**Notes on a nanobody against a sulfur carrier protein: what each mutation does at the interface**

Close to the end of its chain, the target carries a phenylalanine in a loop, a large greasy ring that a binder can close around. The target is the molybdopterin synthase sulfur carrier subunit from Actinopolyspora, a small protein of the molybdenum cofactor pathway.

Target sequence: MEPERNVPTSRPEHAGGAATDSPERAPSGGVRVLVRYFAGARAAAGTAEENVEVTPAEADSGVTVSDVLRQVLAAHDARLGRVVAACSFLVDGVAVRDESTPVSDGSEVDVLPPFAGG

The binder is a nanobody, numbered here sequentially along its chain.

Starting binder sequence: QVQLQESGGGVVGPGGSLRLACAFSGRGSSTYDMAWFRQTPGEERDFVAAINKDGTSTSYGDFVEGRFTITRDNAKNTVNLQMNFLKPEDTADYYCAAQRPRPYGPADLYWGQGTQVTVSS

Computed backbone of the complex, before any changes:
Amino acid sequence: MEPERNVPTSRPEHAGGAATDSPERAPSGGVRVLVRYFAGARAAAGTAEENVEVTPAEADSGVTVSDVLRQVLAAHDARLGRVVAACSFLVDGVAVRDESTPVSDGSEVDVLPPFAGG
Amino acid sequence: QVQLQESGGGVVGPGGSLRLACAFSGRGSSTYDMAWFRQTPGEERDFVAAINKDGTSTSYGDFVEGRFTITRDNAKNTVNLQMNFLKPEDTADYYCAAQRPRPYGPADLYWGQGTQVTVSS
């Protein structure tokens, strides 16, 4: 609960000052994303939501949905992987059309499994 | 561009019925699987019902327990949710969604703006 001077994102250096109160800050170059799971994706993930720290695949590019999904899948088992392969996604409430969609520090990514069973 | 518009929400007493409609504007409603979700303030959206693109397969969230029926009319580009035996727990914003799988990448997804259902004693 601080007057927060930390720059969003994104200063590579840790925010000035030592351990501020509190929530851990994203690593340099990366972003922190809230991932929310719906319906069968929630069951497969074992949680309704989680914070995920994500770094870009390439040094001078931003973080994308593809990067978020790669990090999520690395942290979960094959059950979630099978579900995610068929999912739709929202970033900050906006439907994702392709995996190159940029994702900002503090963004929310919703994971929506197939509506009708195959 | 796909747009979805819900209608039919309202206030009803316990045990009552409502019929929600979702109008699909844009081409090719028959290429989308359609669904209804619901959301109460401060909670995630819950799956209510889904119907595949040709209407041959439906599924429902566990809490529905036979009380709701999803149907679609591809000639009219509409999807309906008939809700019977409504309980106070069914009070929520109801959202229509359209989803179409792609060979590669995320499935296409569109949402409506929601219609409020209130079941009050």
């Amino acid at each position: 609960m601080e007057p927060e001077r930390n720059v969003p994102t994104s200063r590579p250096e840790h925010a000035g000052g030592a351990a501020t109160d509190s929530p851990e800050r994203a690593p340099s170059g990366g972003v922190r994303v809230l991932v929310r799971y719906f319906a069968g994706a929630r069951a497969a993930a074992g949680t309704a939501e989680e914070n995920v720290e994500v770094t870009p695949a390439e040094a001078d590019s931003g973080v994308t949905v593809s990067d978020v999904l790669r990090q999520v899948l690395a942290a979960h088992d094959a059950r979630l992987g099978r579900v995610v392969a068929a999912c739709s996604f929202l970033v900050d409430g906006v439907a994702v059309r392709d995996e190159s969609t940029p994702v900002s520090d503090g963004s929310e990514v919703d994971v929506l499994p197939p509506f009708a069973g195959g | 561009q796909v747009q979805l518009q819900e209608s039919g929400g309202g206030v009803v007493g316990p045990g009552g019925s409502l019929r929600l409609a979702c109008a699909f504007s844009g081409r090719g409603s028959s290429t989308y699987d359609m669904a209804w979700f619901r959301q109460t303030p401060g909670e995630e959206r819950d799956f209510v019902a889904a119907i595949n693109k040709d209407g041959t397969s439906t599924s429902y969230g566990d809490f529905v327990e036979g009380r709701f029926t999803i149907t679609r009319d591809n000639a009219k580009n509409t999807v309906n949710l008939q809700m019977n035996f409504l309980k106070p727990e069914d009070t929520a914003d109801y959202y229509c969604a359209a989803q179409r799988p792609r060979p590669y990448g995320p499935a296409d997804l569109y949402w409506g703006q929601g219609t409020q259902v209130t079941v009050s004693s």

That phenylalanine is F115 of the target. In the starting binder, A35 in CDR1, F37 in the framework, A50 in CDR2, and A97, Q99 and L109 in CDR3 all pack against it. The rest of CDR3 runs along the target's S88 and R97, and the framework residue W111 covers the target's L90. None of these binders has been made or measured: the structures and the binding effects are all computed. Each candidate is compared with the parent, the best binder so far, and replaces it only if it is predicted to bind better.

The first candidate carries L109E and Y110V, neighbors in CDR3. In the parent, L109 packs on the target's S88, A95 and F115, and its backbone hydrogen-bonds to R97. Y110 lies against R97. Against the parent, L109E/Y110V is predicted to lose on affinity. The new side chains have no dependable modelled position, so their contacts can't be read. A likely reason is that E109 puts a negative charge where a greasy side chain was buried.

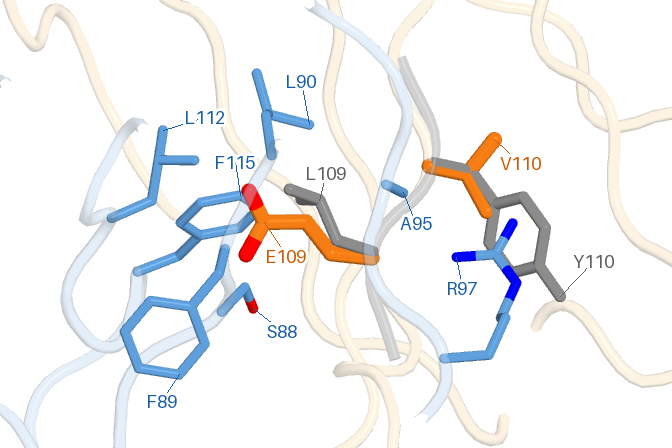
L109E/Y110V laid onto the parent's pose, with the old side chains in gray, the new ones in orange and target residues including S88, A95, R97 and F115 in blue. Throughout, dashed lines are the polar contacts of just the one model drawn; a bond that most other predictions lack is treated as absent in the text.

The next candidate combines A35P in CDR1 with N52Y in CDR2. A35 packs on the target's F115, while N52 only grazes A116. Computed for A35P/N52Y: weaker binding to the target. Neither new residue settles into a reliable place. Proline restricts the backbone and tyrosine is much bulkier than asparagine, so either could disturb the fit, and the pair doesn't show which one matters.

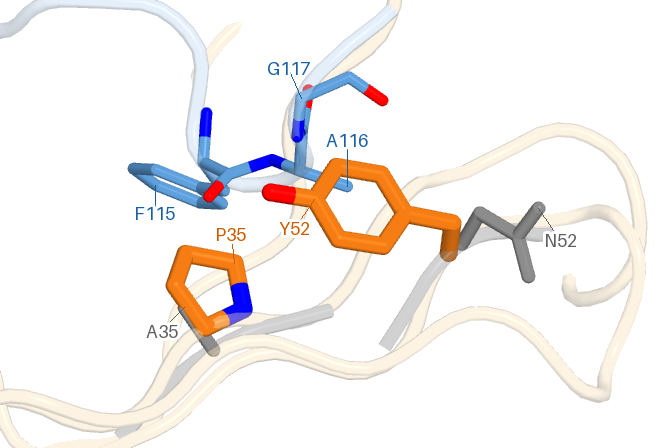
A35P/N52Y laid onto the parent's pose, beside the target's F115, A116 and G117.

N52 changes again in the next candidate, this time to aspartate, together with A107N in CDR3. N52 still does little more than brush A116. A107 packs on the target's S88 and pairs with C87, backbone to backbone. N52D/A107N yields a binder that is predicted to grip the target less firmly than the parent does. The modelled contacts of D52 and N107 are too uncertain to interpret. Asparagine is larger and more polar than alanine, which may suit the close packing at 107 poorly.

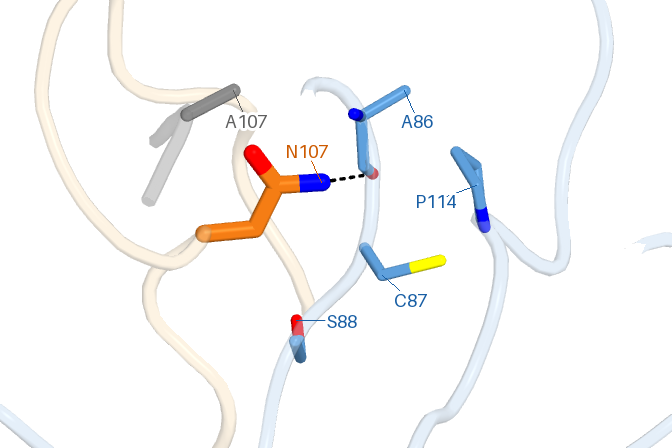
A107N near the target's A86, C87, S88 and P114.

I51Q in CDR2 and Y110L in CDR3 come next. I51 makes only a marginal contact with A116, and Y110 packs on R97. I51Q/Y110L likely favors complex formation, and the predicted gain is large, so both mutations are carried into the new parent. Q51 still only skims A116, and L110 holds no steady contact. The whole pose shifts instead. The binder's F37 now packs on F38, and its R45 packs on L90 and forms a salt bridge with D110. In exchange, Q99 no longer packs on P114, and the backbone hydrogen bond from L109 to R97 is lost. The new framework contacts may account for the gain, but the pair doesn't show which mutation brings them about.

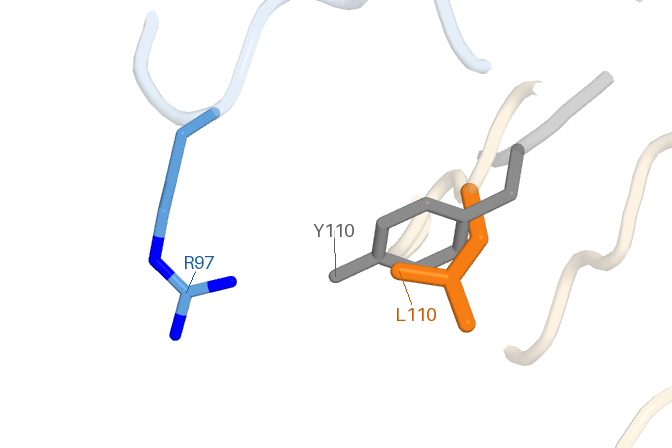
Y110L beside the target's R97.

Q99F and D108W both fall in CDR3. In the new parent, the Q99 side chain hydrogen-bonds to S88 and to the backbone of L112, P113 and F115, and also packs on F115. D108 forms a salt bridge with R97. With the parent as the baseline, Q99F/D108W is predicted to lower affinity for the target sharply. No trustworthy contacts emerge for either new residue. Phenylalanine has no polar group to replace the glutamine's hydrogen bonds, and tryptophan has no charge to pair with R97.

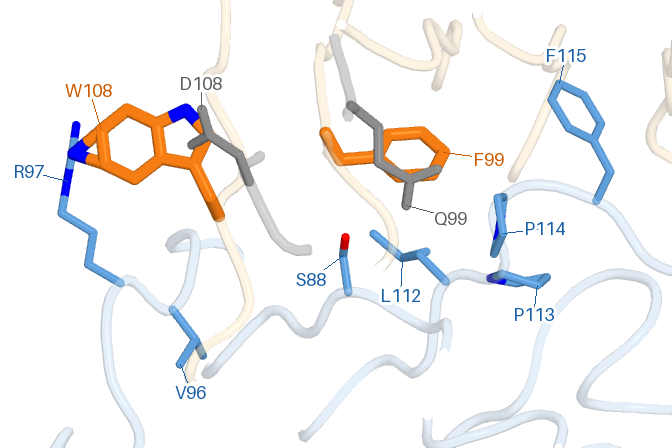
Q99F/D108W among target residues including S88, R97, P113 and F115.

The next candidate joins D33N in CDR1 to S57Q in CDR2. Both positions are peripheral in the parent: D33 grazes F115 and S57 grazes A116. Against the parent, D33N/S57Q is predicted to lose on affinity. Yet the modelled contacts increase. N33 packs on F115 and G118, Q57 lightly touches A116 and G117, A50 picks up A116, and Q99 packs on P114. The contacts don't explain the predicted loss.

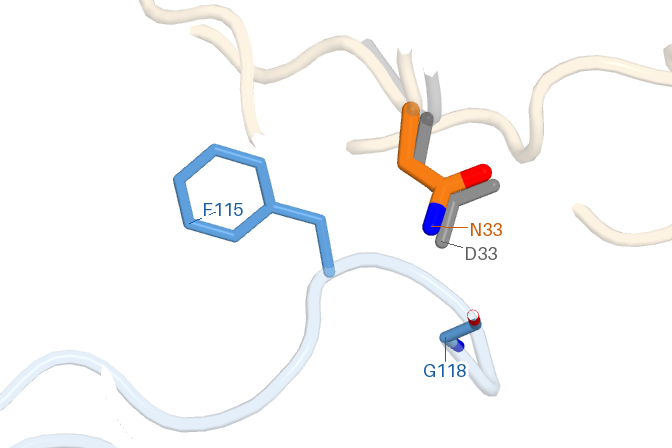
D33N near the target's F115 and G118.

R102K and L109I are both conservative swaps in CDR3. The R102 side chain hydrogen-bonds to the backbone of R97, although the two like charges sit close together. L109 packs on S88, L90, A95, L112 and F115. Computed for R102K/L109I: much weaker binding to the target. The new residues can't be placed with confidence. Since lysine keeps the charge and isoleucine stays greasy, the difference may lie in side-chain shape, but the contacts can't confirm it.

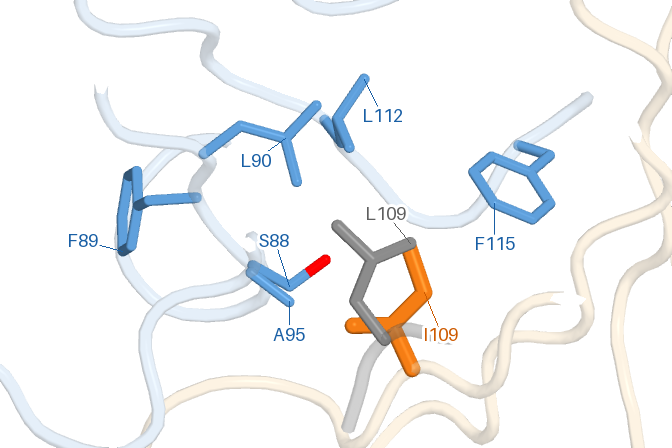
L109I among target residues including S88, L90, A95, L112 and F115.

S57T in CDR2 is paired with D108N in CDR3. S57 has only a faint contact with A116, while D108 holds its salt bridge with R97. S57T/D108N yields a binder that is predicted to grip the target far less firmly than the parent. The modelled positions of T57 and N108 are not reliable. Asparagine is close to aspartate in size but carries no charge, so it can't keep the salt bridge. That is a plausible cause, though S57T is not ruled out.

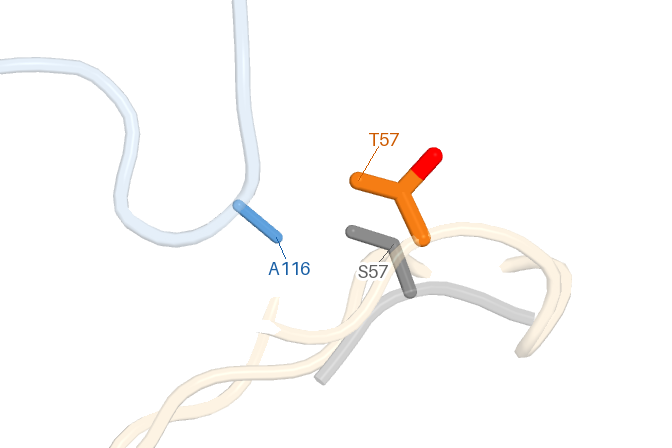
S57T near the target's A116.

In the next candidate, S59V in CDR2 accompanies R102S in CDR3. S59 just reaches F115, and R102 hydrogen-bonds through its side chain to the backbone of R97. S59V/R102S likely disfavors complex formation. Neither V59 nor S102 keeps a steady contact, and R45 also stops packing on L90. Serine is far shorter than arginine, which probably explains the missing contact with R97.

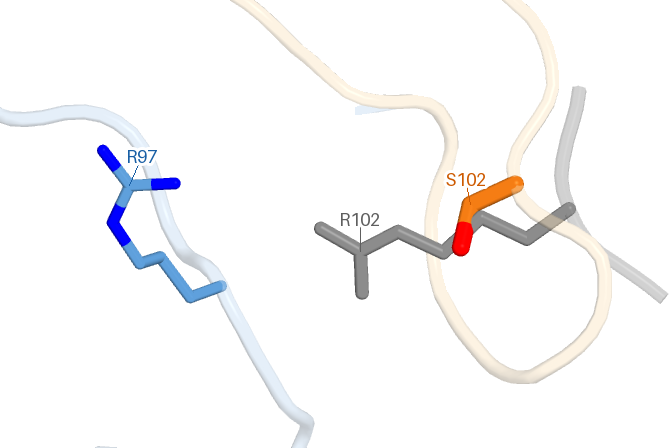
R102S beside the target's R97.

A98M and G105R also lie in CDR3. A98 only touches the edge of F115, and G105 has no steady contact with the target. With the parent as the baseline, A98M/G105R is predicted to raise affinity for the target by a wide margin, so both mutations join the parent. M98 touches F115 as lightly as alanine did. R105 packs on L69, V84 and E99 and forms a salt bridge with E99, and Q99 packs on P114 again. The salt bridge pairs opposite charges where the parent had no side chain, so R105 is the likelier source of the gain, although the two mutations are never separated.

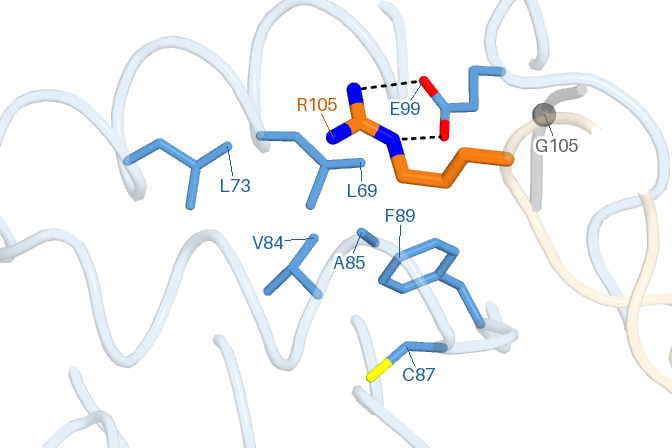
G105R among target residues including L69, V84 and E99.

The next candidate changes two small CDR3 residues, with A97D and A107G. A97 packs on F115. A107 packs on S88 and shares its backbone hydrogen bond with C87. Against the parent, A97D/A107G is predicted to lose heavily on affinity. No firm contacts can be assigned to D97 or G107. Aspartate brings a charge up to the greasy F115, a probable cost, while glycine gives up the methyl group that packs on S88.

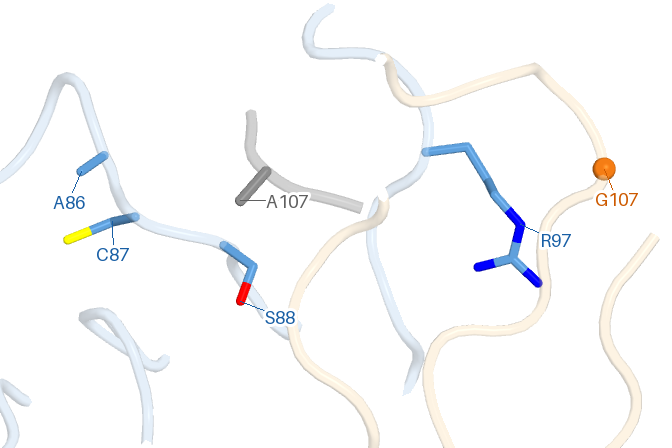
A107G laid onto the parent's pose, near the target's A86, C87, S88 and R97.

Q99Y and L109D alter two of the busiest CDR3 positions. Q99 keeps its hydrogen bonds to S88 and to the backbone of L112, P113 and F115, and packs on P114 and F115. L109 fills the greasy patch of S88, L90, A95, L112 and F115, and its backbone hydrogen-bonds to R97. Computed for Q99Y/L109D: much weaker binding to the target. The replacements have no well-defined contacts. As with glutamate earlier, a charge at 109 probably sits badly among greasy neighbors.

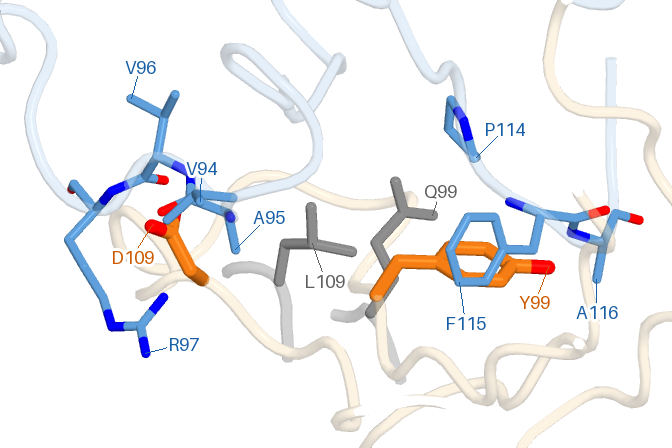
Q99Y/L109D laid onto the parent's pose, among target residues including A95, R97, P114 and F115.

Q99I and R102Y come together in the next candidate. Q99 has the same hydrogen bonds and packing as before, and R102 reaches the backbone of R97. Q99I/R102Y yields a binder that is predicted to grip the target far less firmly than the parent. Where I99 and Y102 end up remains unclear. Isoleucine is greasy enough to face F115 but can't form the side-chain hydrogen bonds that glutamine does.

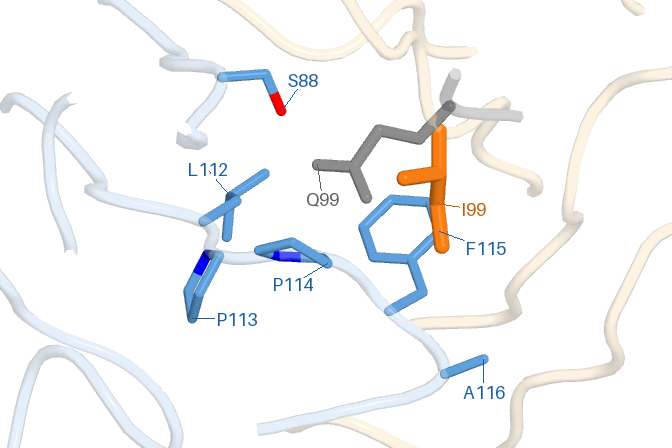
Q99I laid onto the parent's pose, among target residues including S88, P113, P114 and F115.

The same two positions change once more, to Q99K and R102F. The contacts at stake are unchanged: the hydrogen bonds and packing of Q99, and the hydrogen bond from R102 to the backbone of R97. Q99K/R102F likely disfavors complex formation, and strongly. The prediction gives no secure contacts for either residue. Lysine is polar but lacks glutamine's amide group, and phenylalanine can't hydrogen-bond through its side chain at all.

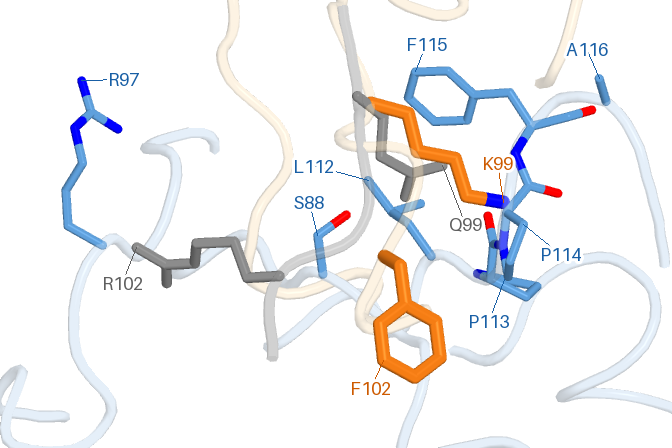
Q99K/R102F laid onto the parent's pose, among target residues including S88, R97, P113 and F115.

D33E in CDR1 and Q51R in CDR2 sit at the edge of the site. D33 lightly touches F115 and A116, and Q51 does the same with A116. With the parent as the baseline, D33E/Q51R is predicted to lower affinity for the target by a large amount. The new side chains can't be located reliably. Both are longer than the ones they replace and may crowd the edge, but contacts this slight don't explain so large a loss.

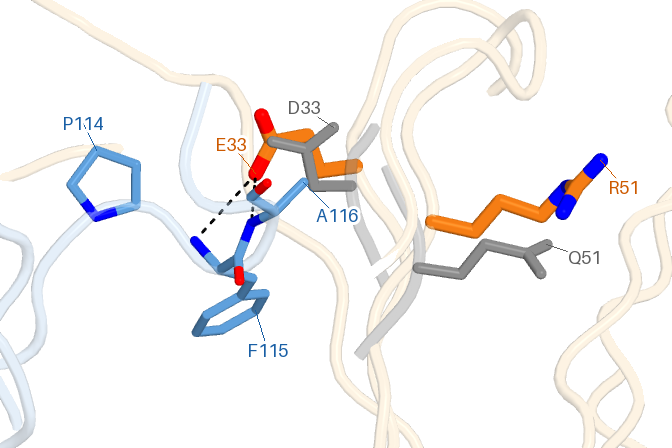
D33E/Q51R near the target's P114, F115 and A116.

A97L and Q99W both add bulk in CDR3. A97 packs on F115, and Q99 combines its hydrogen bonds with packing on P114 and F115. Against the parent, A97L/Q99W is predicted to lose heavily on affinity. Neither large side chain finds a convincing position. Both are much bigger than the residues they replace, so there is probably too little room beside F115.

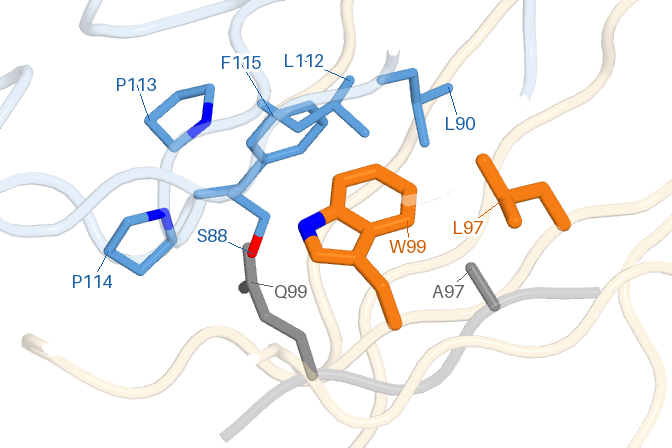
A97L/Q99W among target residues including S88, P113, P114 and F115.

The best binder overall is therefore the starting one with I51Q, Y110L, A98M and G105R, and it is predicted to bind far better than the start.

Best binder sequence: QVQLQESGGGVVGPGGSLRLACAFSGRGSSTYDMAWFRQTPGEERDFVAAQNKDGTSTSYGDFVEGRFTITRDNAKNTVNLQMNFLKPEDTADYYCAMQRPRPYRPADLLWGQGTQVTVSS

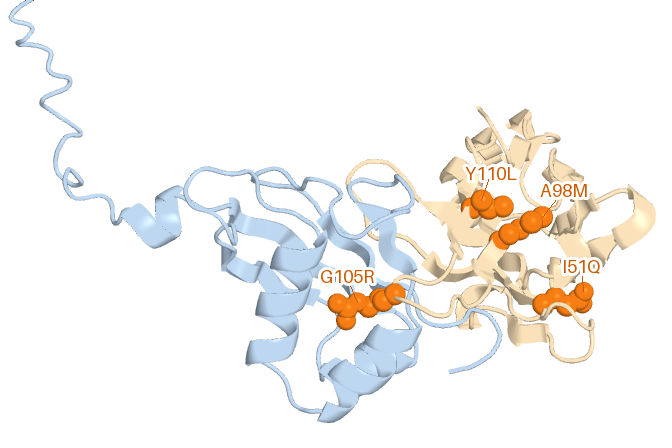
The whole complex, with the target in pale blue, the binder in pale orange and the side chains that differ from the start as orange spheres.

What the predictions favor on this target is a binder that closes around F115 with small, greasy residues and one well-placed amide. Binder positions 35, 50 and 97 hold alanines against F115. Proline at 35, and aspartate or leucine at 97, appear only in candidates predicted to be weaker. Position 99 favors glutamine: phenylalanine, tyrosine, isoleucine, lysine and tryptophan all come with large predicted losses, and none has the amide that hydrogen-bonds to S88 and the nearby backbone. Position 109 favors leucine. Acids there are best avoided, and even isoleucine falls in a much weaker candidate.

Around R97, the predictions favor arginine at 102, since lysine, serine, tyrosine and phenylalanine all appear in losing pairs. They also favor aspartate at 108 over tryptophan or asparagine. Alanine suits 107, where both asparagine and glycine come with losses. At the target's acidic spots, arginines look useful: R45 meets D110, and R105 meets E99. Positions 33, 52 and 57 touch the target only lightly, yet every change tried there sits in a weaker candidate, so they are poor places to expect easy gains. Because every candidate carries two mutations, each of these preferences is a computed tendency, not an isolated effect.